The target is a SLAP domain-containing protein from Bacillales, and the sequence used here may be a single domain of it.

Target sequence: MQKLQYEPAWDKAISAQDRLLIEQVFQQTKEQDKRISCCLIRTAINHKQQKLIITLIHNRTDQQLKFRNTEISIITETEKITQNFTIDALQIPPFCSMPWTFIFDESIDFQFTEIKQIDIEI

Starting binder, a nanobody (VHH) of 122 residues: EVQLVESGGGLVQPGGSLTLSCAASGFTFDYYDDAWYRQAPGKKRELVAGITNIGITYFMDSVKGRFTISRDNAKNSVYLQMNSLRAEDTAVYYCARDEVGPGNGGSTESSWGQGTLVTVSS

In silico complex, binder last:
């Protein structure tokens, strides 16, 4: 059975409102055929003009998911935009879902309204 | 500073329906979530429903299936459709707009309207 978990720093910082939001996204998206999927929850831009993509990541495999030079793809109607991430703090156990914010470099140019899909390339 | 004005409250019988509106004006955040809260006499203000900047909606358990939330960006307005109203839904309803801030993308500040009263009584 798929479980929702939080990385410790996330768990300490998350508001009650965001916890309810993430729990409902989890219930709506936990059972799907795709082994690894990434659901968009929210978007923002920080003070450094970096694009923040707040997601829920589903690991529906029997293996731990680690992020070592891992390619994250933003799929729009017209293009595929990628950036590689190494995130030591993010290790997703088998059959677990975890929220995470991906921060894209300021040089990467896409519009939030154009996002159709987010892929994790393993 | 963003200004939020709620309207649409009133007296309704149990089982009835109301649509609340929240019109936003003035300066607003580039990235924001909207939410409806309510406060009954002698009770704490509670989250009723929310909508993220990309349209993901979420609801407190007692209103799921009865209430819906929507946003019209062209009119800079947020709506709460309340169906199957019960006496326990009696409260002042407030809309709120939260800036989606830097860091992990959580909200950092809220702007509030002055509220609109909903009374459900036979």
């Amino acid at each position: 059975m798929q479980k929702l978990q939080y990385e410790p720093a996330w768990d300490k910082a998350i508001s009650a409102q965001d916890r309810l939001l993430i729990e409902q996204v989890f219930q709506q998206t936990k059972e799907q055929d795709k082994r690894i999927s990434c659901c968009l929850i929210r978007t923002a831009i920080n003070h450094k003009q970096q694009k923040l993509i707040i997601t829920l990541i589903h690991n529906r495999t029997d293996q731990q998911l680690k992020f070592r030079n891992t390619e994250i793809s933003i799929i729009t109607e017209t293009e595929k935009i990628t950036q590689n991430f190494t995130i030591d703090a993010l290790q997703i156990p088998p059959f677990c879902s975890m929220p995470w914010t991906f921060i894209f470099d300021e040089s990467i140019d896409f519009q939030f309204t154009e996002i159709k899909q987010i892929d994790i390339e393993i | 500073e963003v200004q939020l004005v709620e309207s649409g409250g009133g007296l309704v019988q149990p089982g009835g329906s109301l649509t609340l509106s929240c019109a936003a004006s003035g300066f607003t955040f580039d990235y924001y979530d909207d939410a409806w809260y309510r406060q009954a006499p002698g009770k704490k203000r509670e989250l009723v429903a929310g909508i993220t900047n990309i349209g993901i909606t979420y609801f407190m358990d007692s209103v799921k299936g009865r209430f819906t939330i929507s946003r019209d960006n062209a009119k800079n307005s947020v709506y709460l459709q309340m169906n199957s109203l019960r006496a326990e839904d009696t409260a002042v309803y407030y809309c709120a707009r939260d800036e989606v801030g830097p860091g992990n993308g959580g909200s950092t500040e809220s702007s509030w309207g002055q509220g609109t009263l909903v009374t459900v009584s036979s």

The site combines helices and strands. Its helical side includes target W10, A13, Q17, D18, L20, L21 and Q24, and beside it a strand running from L40 to N46 offers hydrophobic side chains, backbone hydrogen-bonding groups and the positive charge of R42. Numbering is sequential along each chain and follows no antibody scheme.

All structures and changes in binding described here are computed predictions, not laboratory measurements. Each mutant makes one replacement in the baseline, the best design up to that point, and is compared with it.

## Mutant 1: T52N

Binder T52, in CDR2, rests against target L21 and hydrogen-bonds to the backbone of I41. With asparagine in its place, the mutant is far inferior by the score.

No reliable bound arrangement emerges, so there are no new contacts to inspect. Asparagine can also form hydrogen bonds, but it lacks threonine's branched shape and methyl group, which may be what allows one residue to serve both partners.

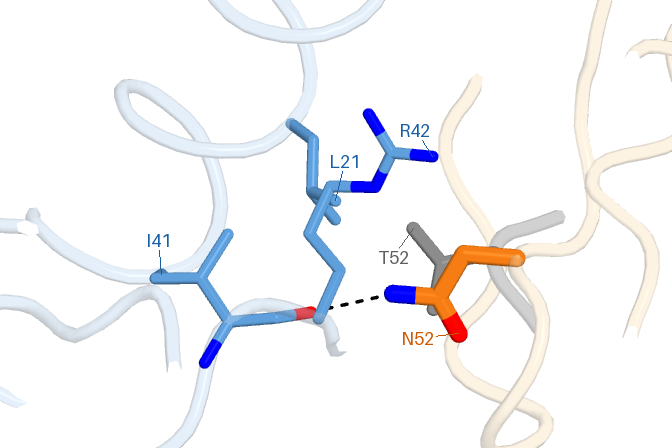
T52N beside target L21, I41 and R42, with the old side chain in gray, the new one in orange and target residues in blue. Only one of the repeated predictions is pictured each time, with dashes for its possible hydrogen bonds; the text goes by what most predictions agree on, which may be fewer bonds.

## Mutant 2: D98K

This replacement reverses the charge of binder D98, a CDR3 residue that only grazes target Q17. The predicted effect is positive, and D98K enters the baseline.

The lysine merely brushes target S15, so direct contacts do not explain the gain. One possibility is that a positive charge suits the neighborhood of target D18.

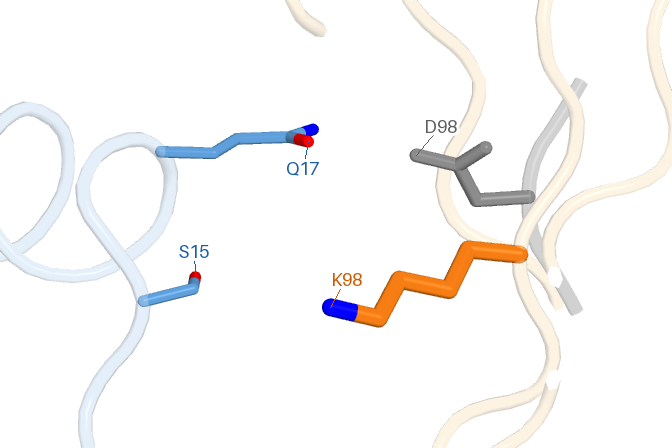
D98K with target S15 and Q17.

## Mutant 3: D33G

In CDR1, binder D33 lies against target R42 and forms a salt bridge with it, while also sitting near the like charge of target D18. Glycine removes the side chain altogether. The predicted effect is strongly negative.

The binder can no longer be placed with confidence. Losing the salt bridge probably costs much more than is saved by relieving repulsion from D18.

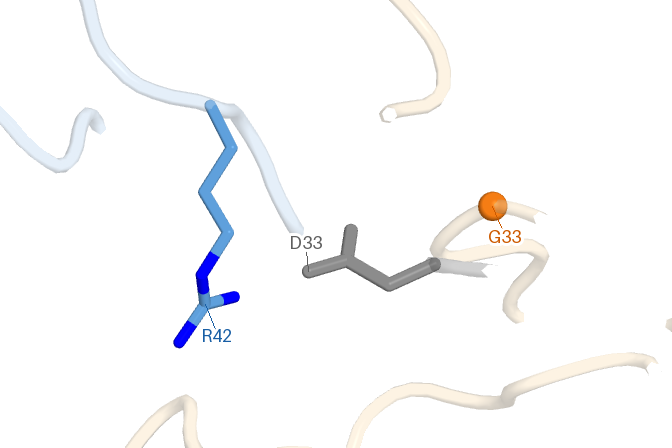
D33G with target R42.

## Mutant 4: I54H

Binder I54, in CDR2, lies along the target strand from L40 to T43. Histidine here proves far inferior by the score.

The modelled complex is too uncertain to read for contacts. A flat, polar ring is plausibly a poor substitute for an aliphatic side chain next to target L40 and I41.

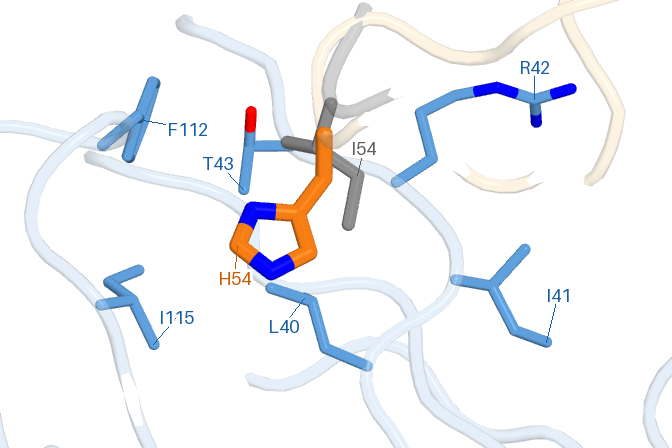
I54H with target L40 to T43, F112 and I115.

## Mutant 5: N53D

Binder N53 hydrogen-bonds to both the backbone and the side chain of target T43. Aspartate keeps its shape and adds a negative charge. By the score, this mutant is inferior.

The bonds to T43 persist, and the aspartate also touches target R42, so the contacts give no clear reason. The position may prefer a neutral amide, which sheds water more easily than a carboxylate and can donate as well as accept hydrogen bonds.

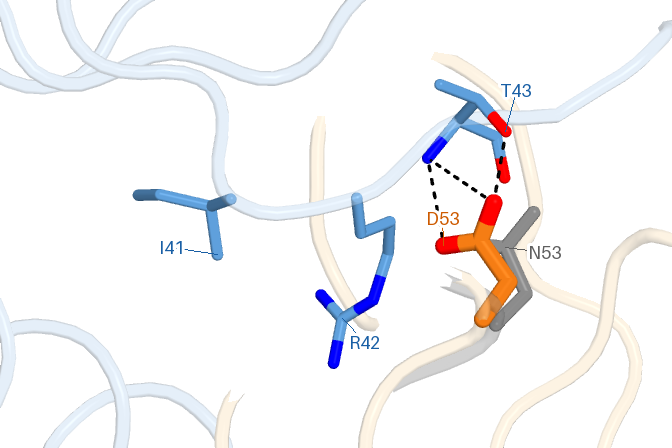
N53D with target I41, R42 and T43.

## Mutant 6: G101Y

Binder G101, in CDR3, makes only glancing contact with target L52. Replacing it with tyrosine has a negative predicted effect.

The ring lies against target L52, T101 and I103, but the binder now docks differently. Accommodating it may disturb the fit elsewhere: added contacts at one residue need not improve the whole interface.

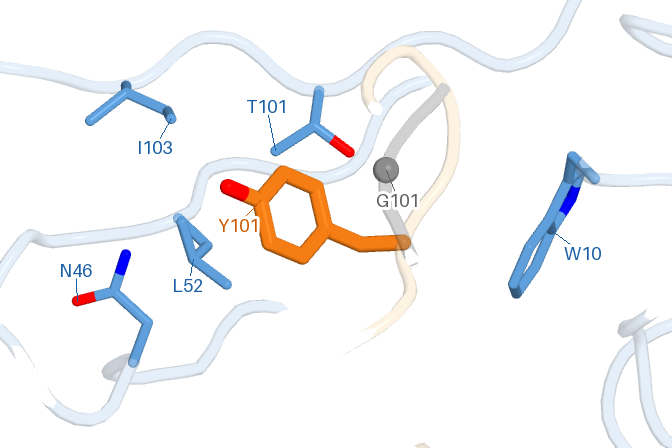
G101Y with target W10, N46, L52, T101 and I103, the old binder superimposed on the new arrangement.

## Mutant 7: Y58Q

Binder Y58, in CDR2, hydrogen-bonds to target Q17 and covers Q17, L20 and L21 on the helix. The glutamine mutant is far inferior to the baseline by the score.

No dependable binding geometry is found. Glutamine retains hydrogen-bonding groups, which suggests that the missing ingredient is the broad aromatic surface against the leucines.

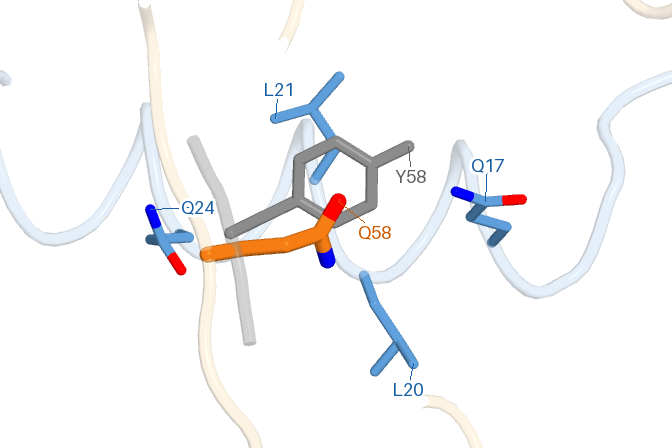
Y58Q with target Q17, L20, L21 and Q24.

## Mutant 8: K98H

Histidine replaces binder K98, which lightly touches target S15. The predicted effect is negative, so lysine stays.

The histidine just reaches target Q17, and such marginal contacts explain little. Because histidine is shorter and mostly uncharged, lysine's advantage over both it and aspartate may reflect reach, positive charge or both.

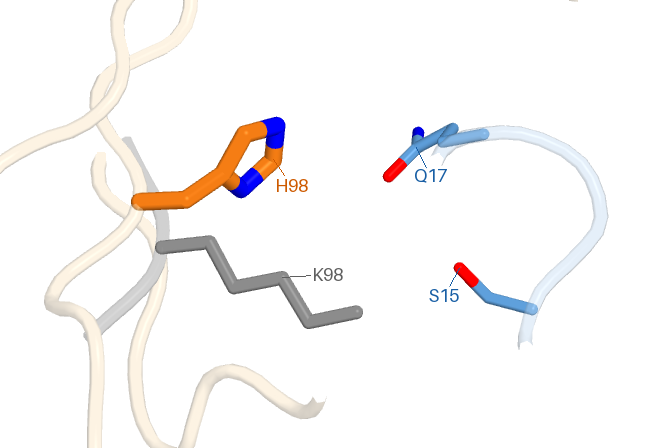
K98H with target S15 and Q17.

## Mutant 9: I54V

Valine trims one carbon from binder I54, which contacts target L40, I41, R42 and T43. This mutant is superior by the score, and I54V joins D98K in the baseline.

The valine sits against target L40 and T43, with no new partner to account for the gain. Taken with the histidine result, this suggests a snug position where a compact, branched hydrophobic residue fits most easily.

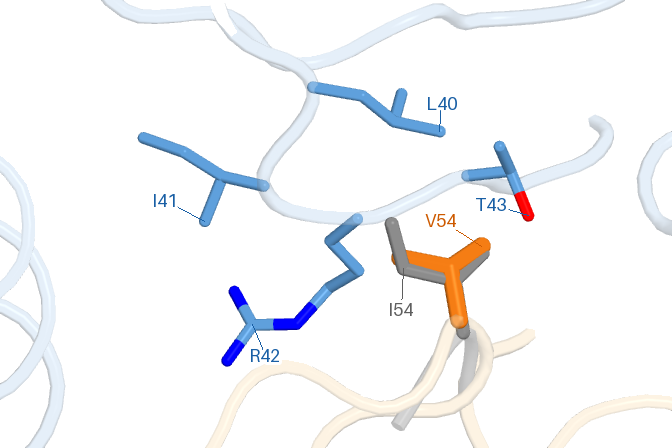
I54V with target L40, I41, R42 and T43.

## Mutant 10: D33W

Binder D33, the salt-bridge partner of target R42, becomes tryptophan. A large negative effect is predicted.

The tryptophan finds no consistent contact and the binder shifts. Binder Y31 loses target F112, while binder T52 and I56 both lose target L21. An aromatic ring can stack on arginine, but here the lost charge and added bulk appear to unsettle both CDR1 and CDR2.

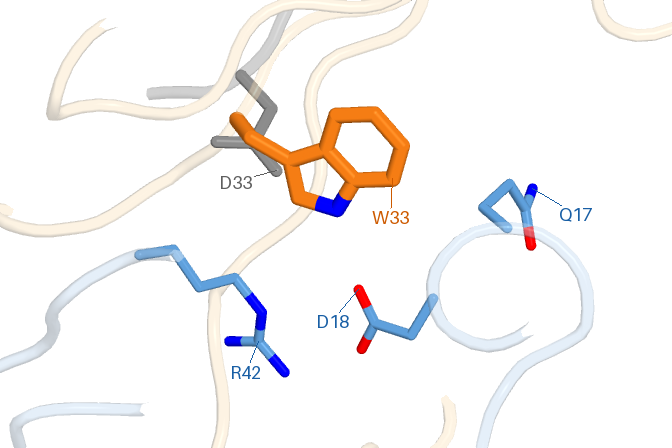
D33W with target Q17, D18 and R42.

## Mutant 11: G106L

Binder G106, in CDR3, has no persistent contact with the target. With leucine there, the predicted effect is positive, and G106L is carried forward alongside D98K and I54V.

The leucine settles against target W10, A13 and I14, and covering this hydrophobic patch is a likely source of the gain. The surrounding loop may also sit better: binder K98 now leans on target Q17, and the backbones of binder N104 and S107 gain hydrogen bonds to target T101 and D18, respectively.

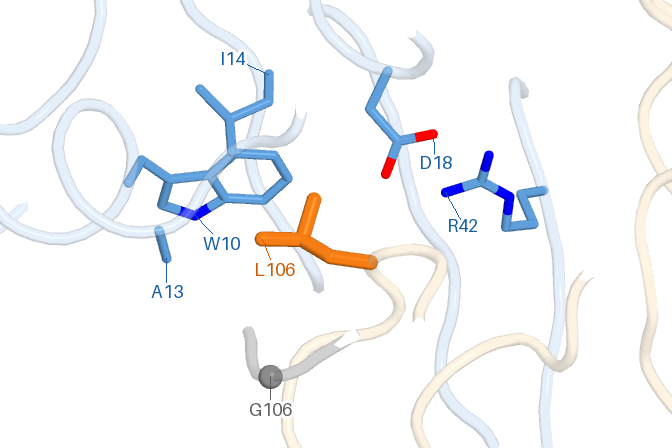
G106L with target W10, A13, I14, D18 and R42, the old binder superimposed on the new arrangement.

## Mutant 12: N53G

Glycine replaces binder N53, whose amide hydrogen-bonds to the backbone and side chain of target T43. The result is far inferior by the score.

The glycine makes no lasting contact with the target. Aspartate keeps the bonds to T43 and costs less, so their loss is the probable cause, perhaps compounded by a more flexible CDR2.

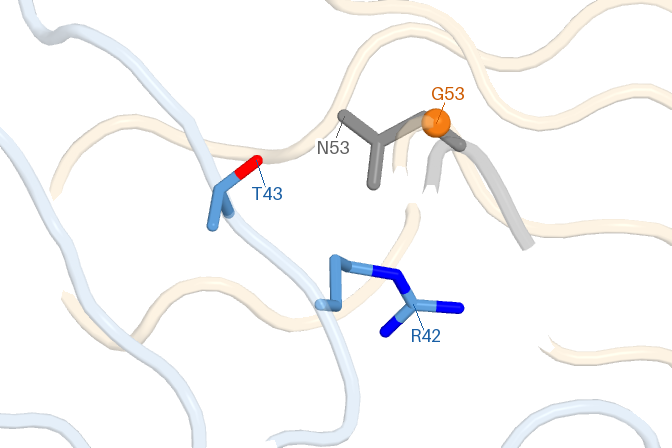
N53G with target R42 and T43.

## Mutant 13: Y58K

In this baseline, binder Y58 spans target Q17, L20, L21 and Q24 and hydrogen-bonds to Q17. For lysine, the predicted effect is strongly negative.

As with glutamine, the binder's placement becomes uncertain. A flexible chain with a polar or charged tip seems unable to stand in for a rigid ring on this partly hydrophobic helix face.

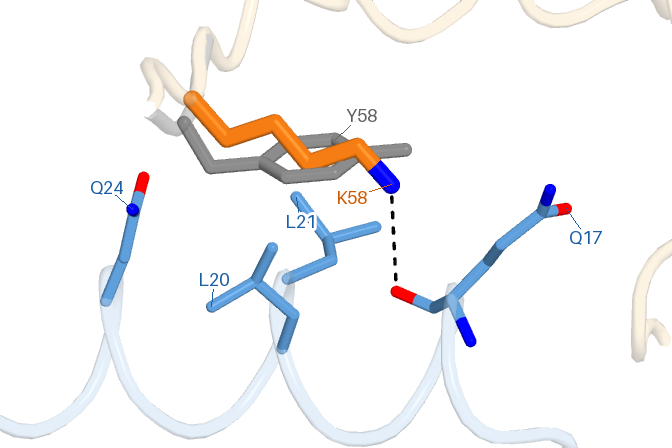
Y58K with target Q17, L20, L21 and Q24.

## Mutant 14: D33E

Glutamate lengthens binder D33 by one carbon and preserves the charge that pairs with target R42 near target D18. The mutant is inferior by the score.

The salt bridge remains, as does the nearness to D18, and binder V54 gains contact with R42. These contacts do not explain the decline, though the longer side chain may form its bridge with more strain. The penalty is smaller than for glycine or tryptophan, consistent with a need for negative charge.

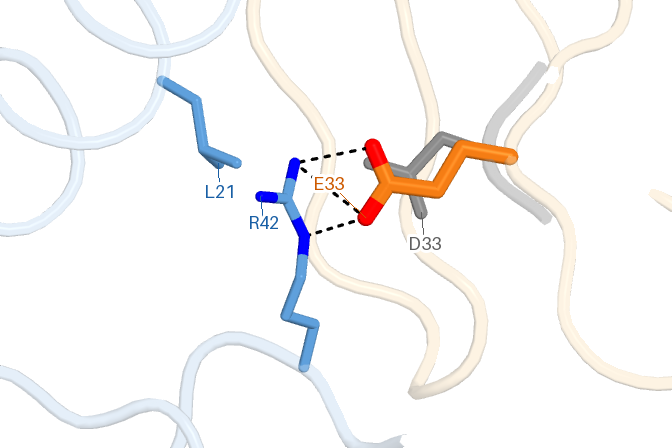
D33E with target L21 and R42.

## Mutant 15: D33Y

Tyrosine puts a ring and a hydroxyl in place of binder D33, which bridges to target R42 and lies close to target D18. By the score, it is far inferior.

The binder adopts a different orientation, in which the tyrosine has no stable partner. Every uncharged replacement tried here fares very poorly, small or large, pointing to the salt bridge as the feature that matters most.

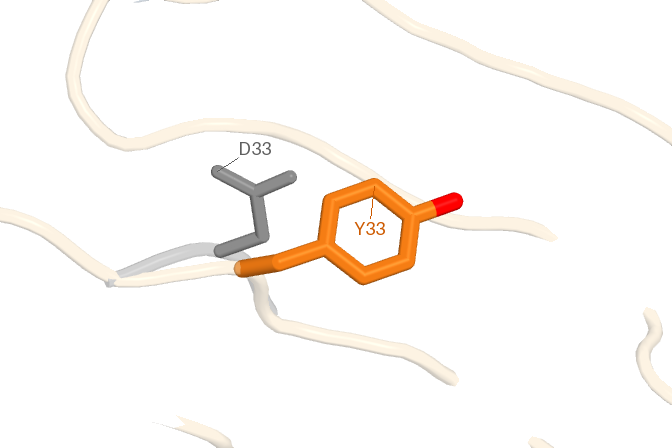
D33Y with the old binder superimposed on the new arrangement and no target residue near enough to draw.

## Mutant 16: L106I

Binder L106 nestles against target W10, A13 and I14. Exchanging it for its isomer isoleucine has a negative predicted effect, and leucine is retained.

Isoleucine touches the same residues, so the difference is presumably one of shape. Branching next to the backbone may fit the patch less closely or constrain the loop.

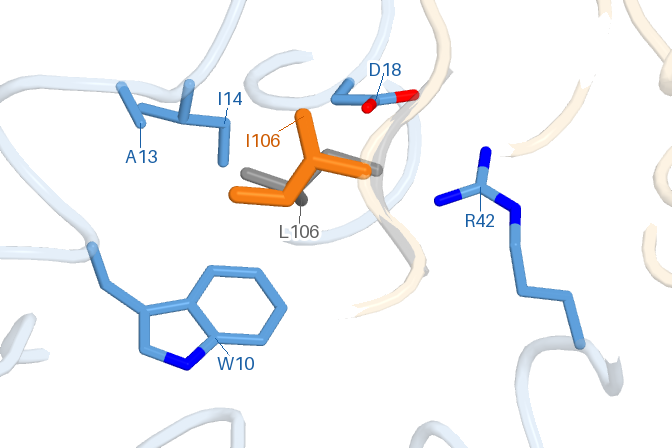
L106I with target W10, A13, I14, D18 and R42.

## The resulting design

The best design of the series carries D98K, I54V and G106L. It is far superior to the start by the score, and its interface is predicted with confidence.

Final sequence: EVQLVESGGGLVQPGGSLTLSCAASGFTFDYYDDAWYRQAPGKKRELVAGITNVGITYFMDSVKGRFTISRDNAKNSVYLQMNSLRAEDTAVYYCARKEVGPGNGLSTESSWGQGTLVTVSS

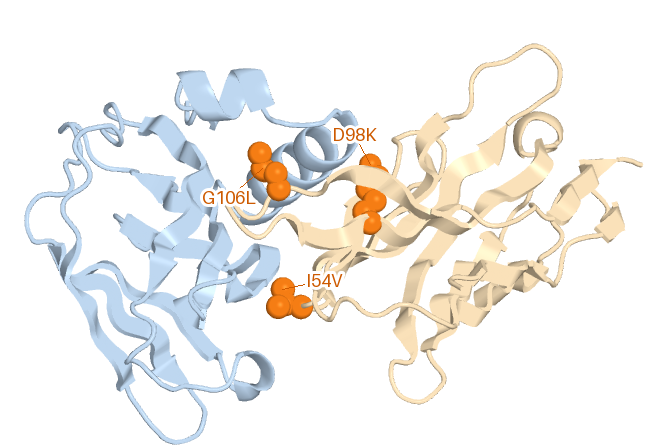
The whole final complex, with the target in pale blue, the binder in pale orange and side chains that differ from the start as orange spheres.

Along the target strand, the predictions favor short, closely fitted binder side chains. These are aspartate at 33 to pair with target R42, threonine at 52 to reach both the I41 backbone and nearby L21, a neutral asparagine at 53 to bond with T43, and a compact valine at 54 beside L40.

On the helical side, they favor tyrosine at binder position 58 across target Q17, L20, L21 and Q24, and leucine at 106 on the patch formed by W10, A13 and I14. Lysine is preferred at binder position 98, where it hydrogen-bonds to target Q17 in the final model. Other binder residues, including Y31, Y37, I56 and V100, also line the interface, but their preferences are untested.

The replacements most worth avoiding, by these predictions, remove the charge at binder position 33, the hydrogen-bonding side chain at 53 or the ring at 58, or put asparagine at 52 or histidine at 54. Binder position 101 does better as glycine than as a bulky tyrosine. Even close relatives that keep the same partners, as in D33E, N53D and L106I, weaken predicted binding, so this site appears to want the exact length, charge and branching of a side chain as well as its general chemistry.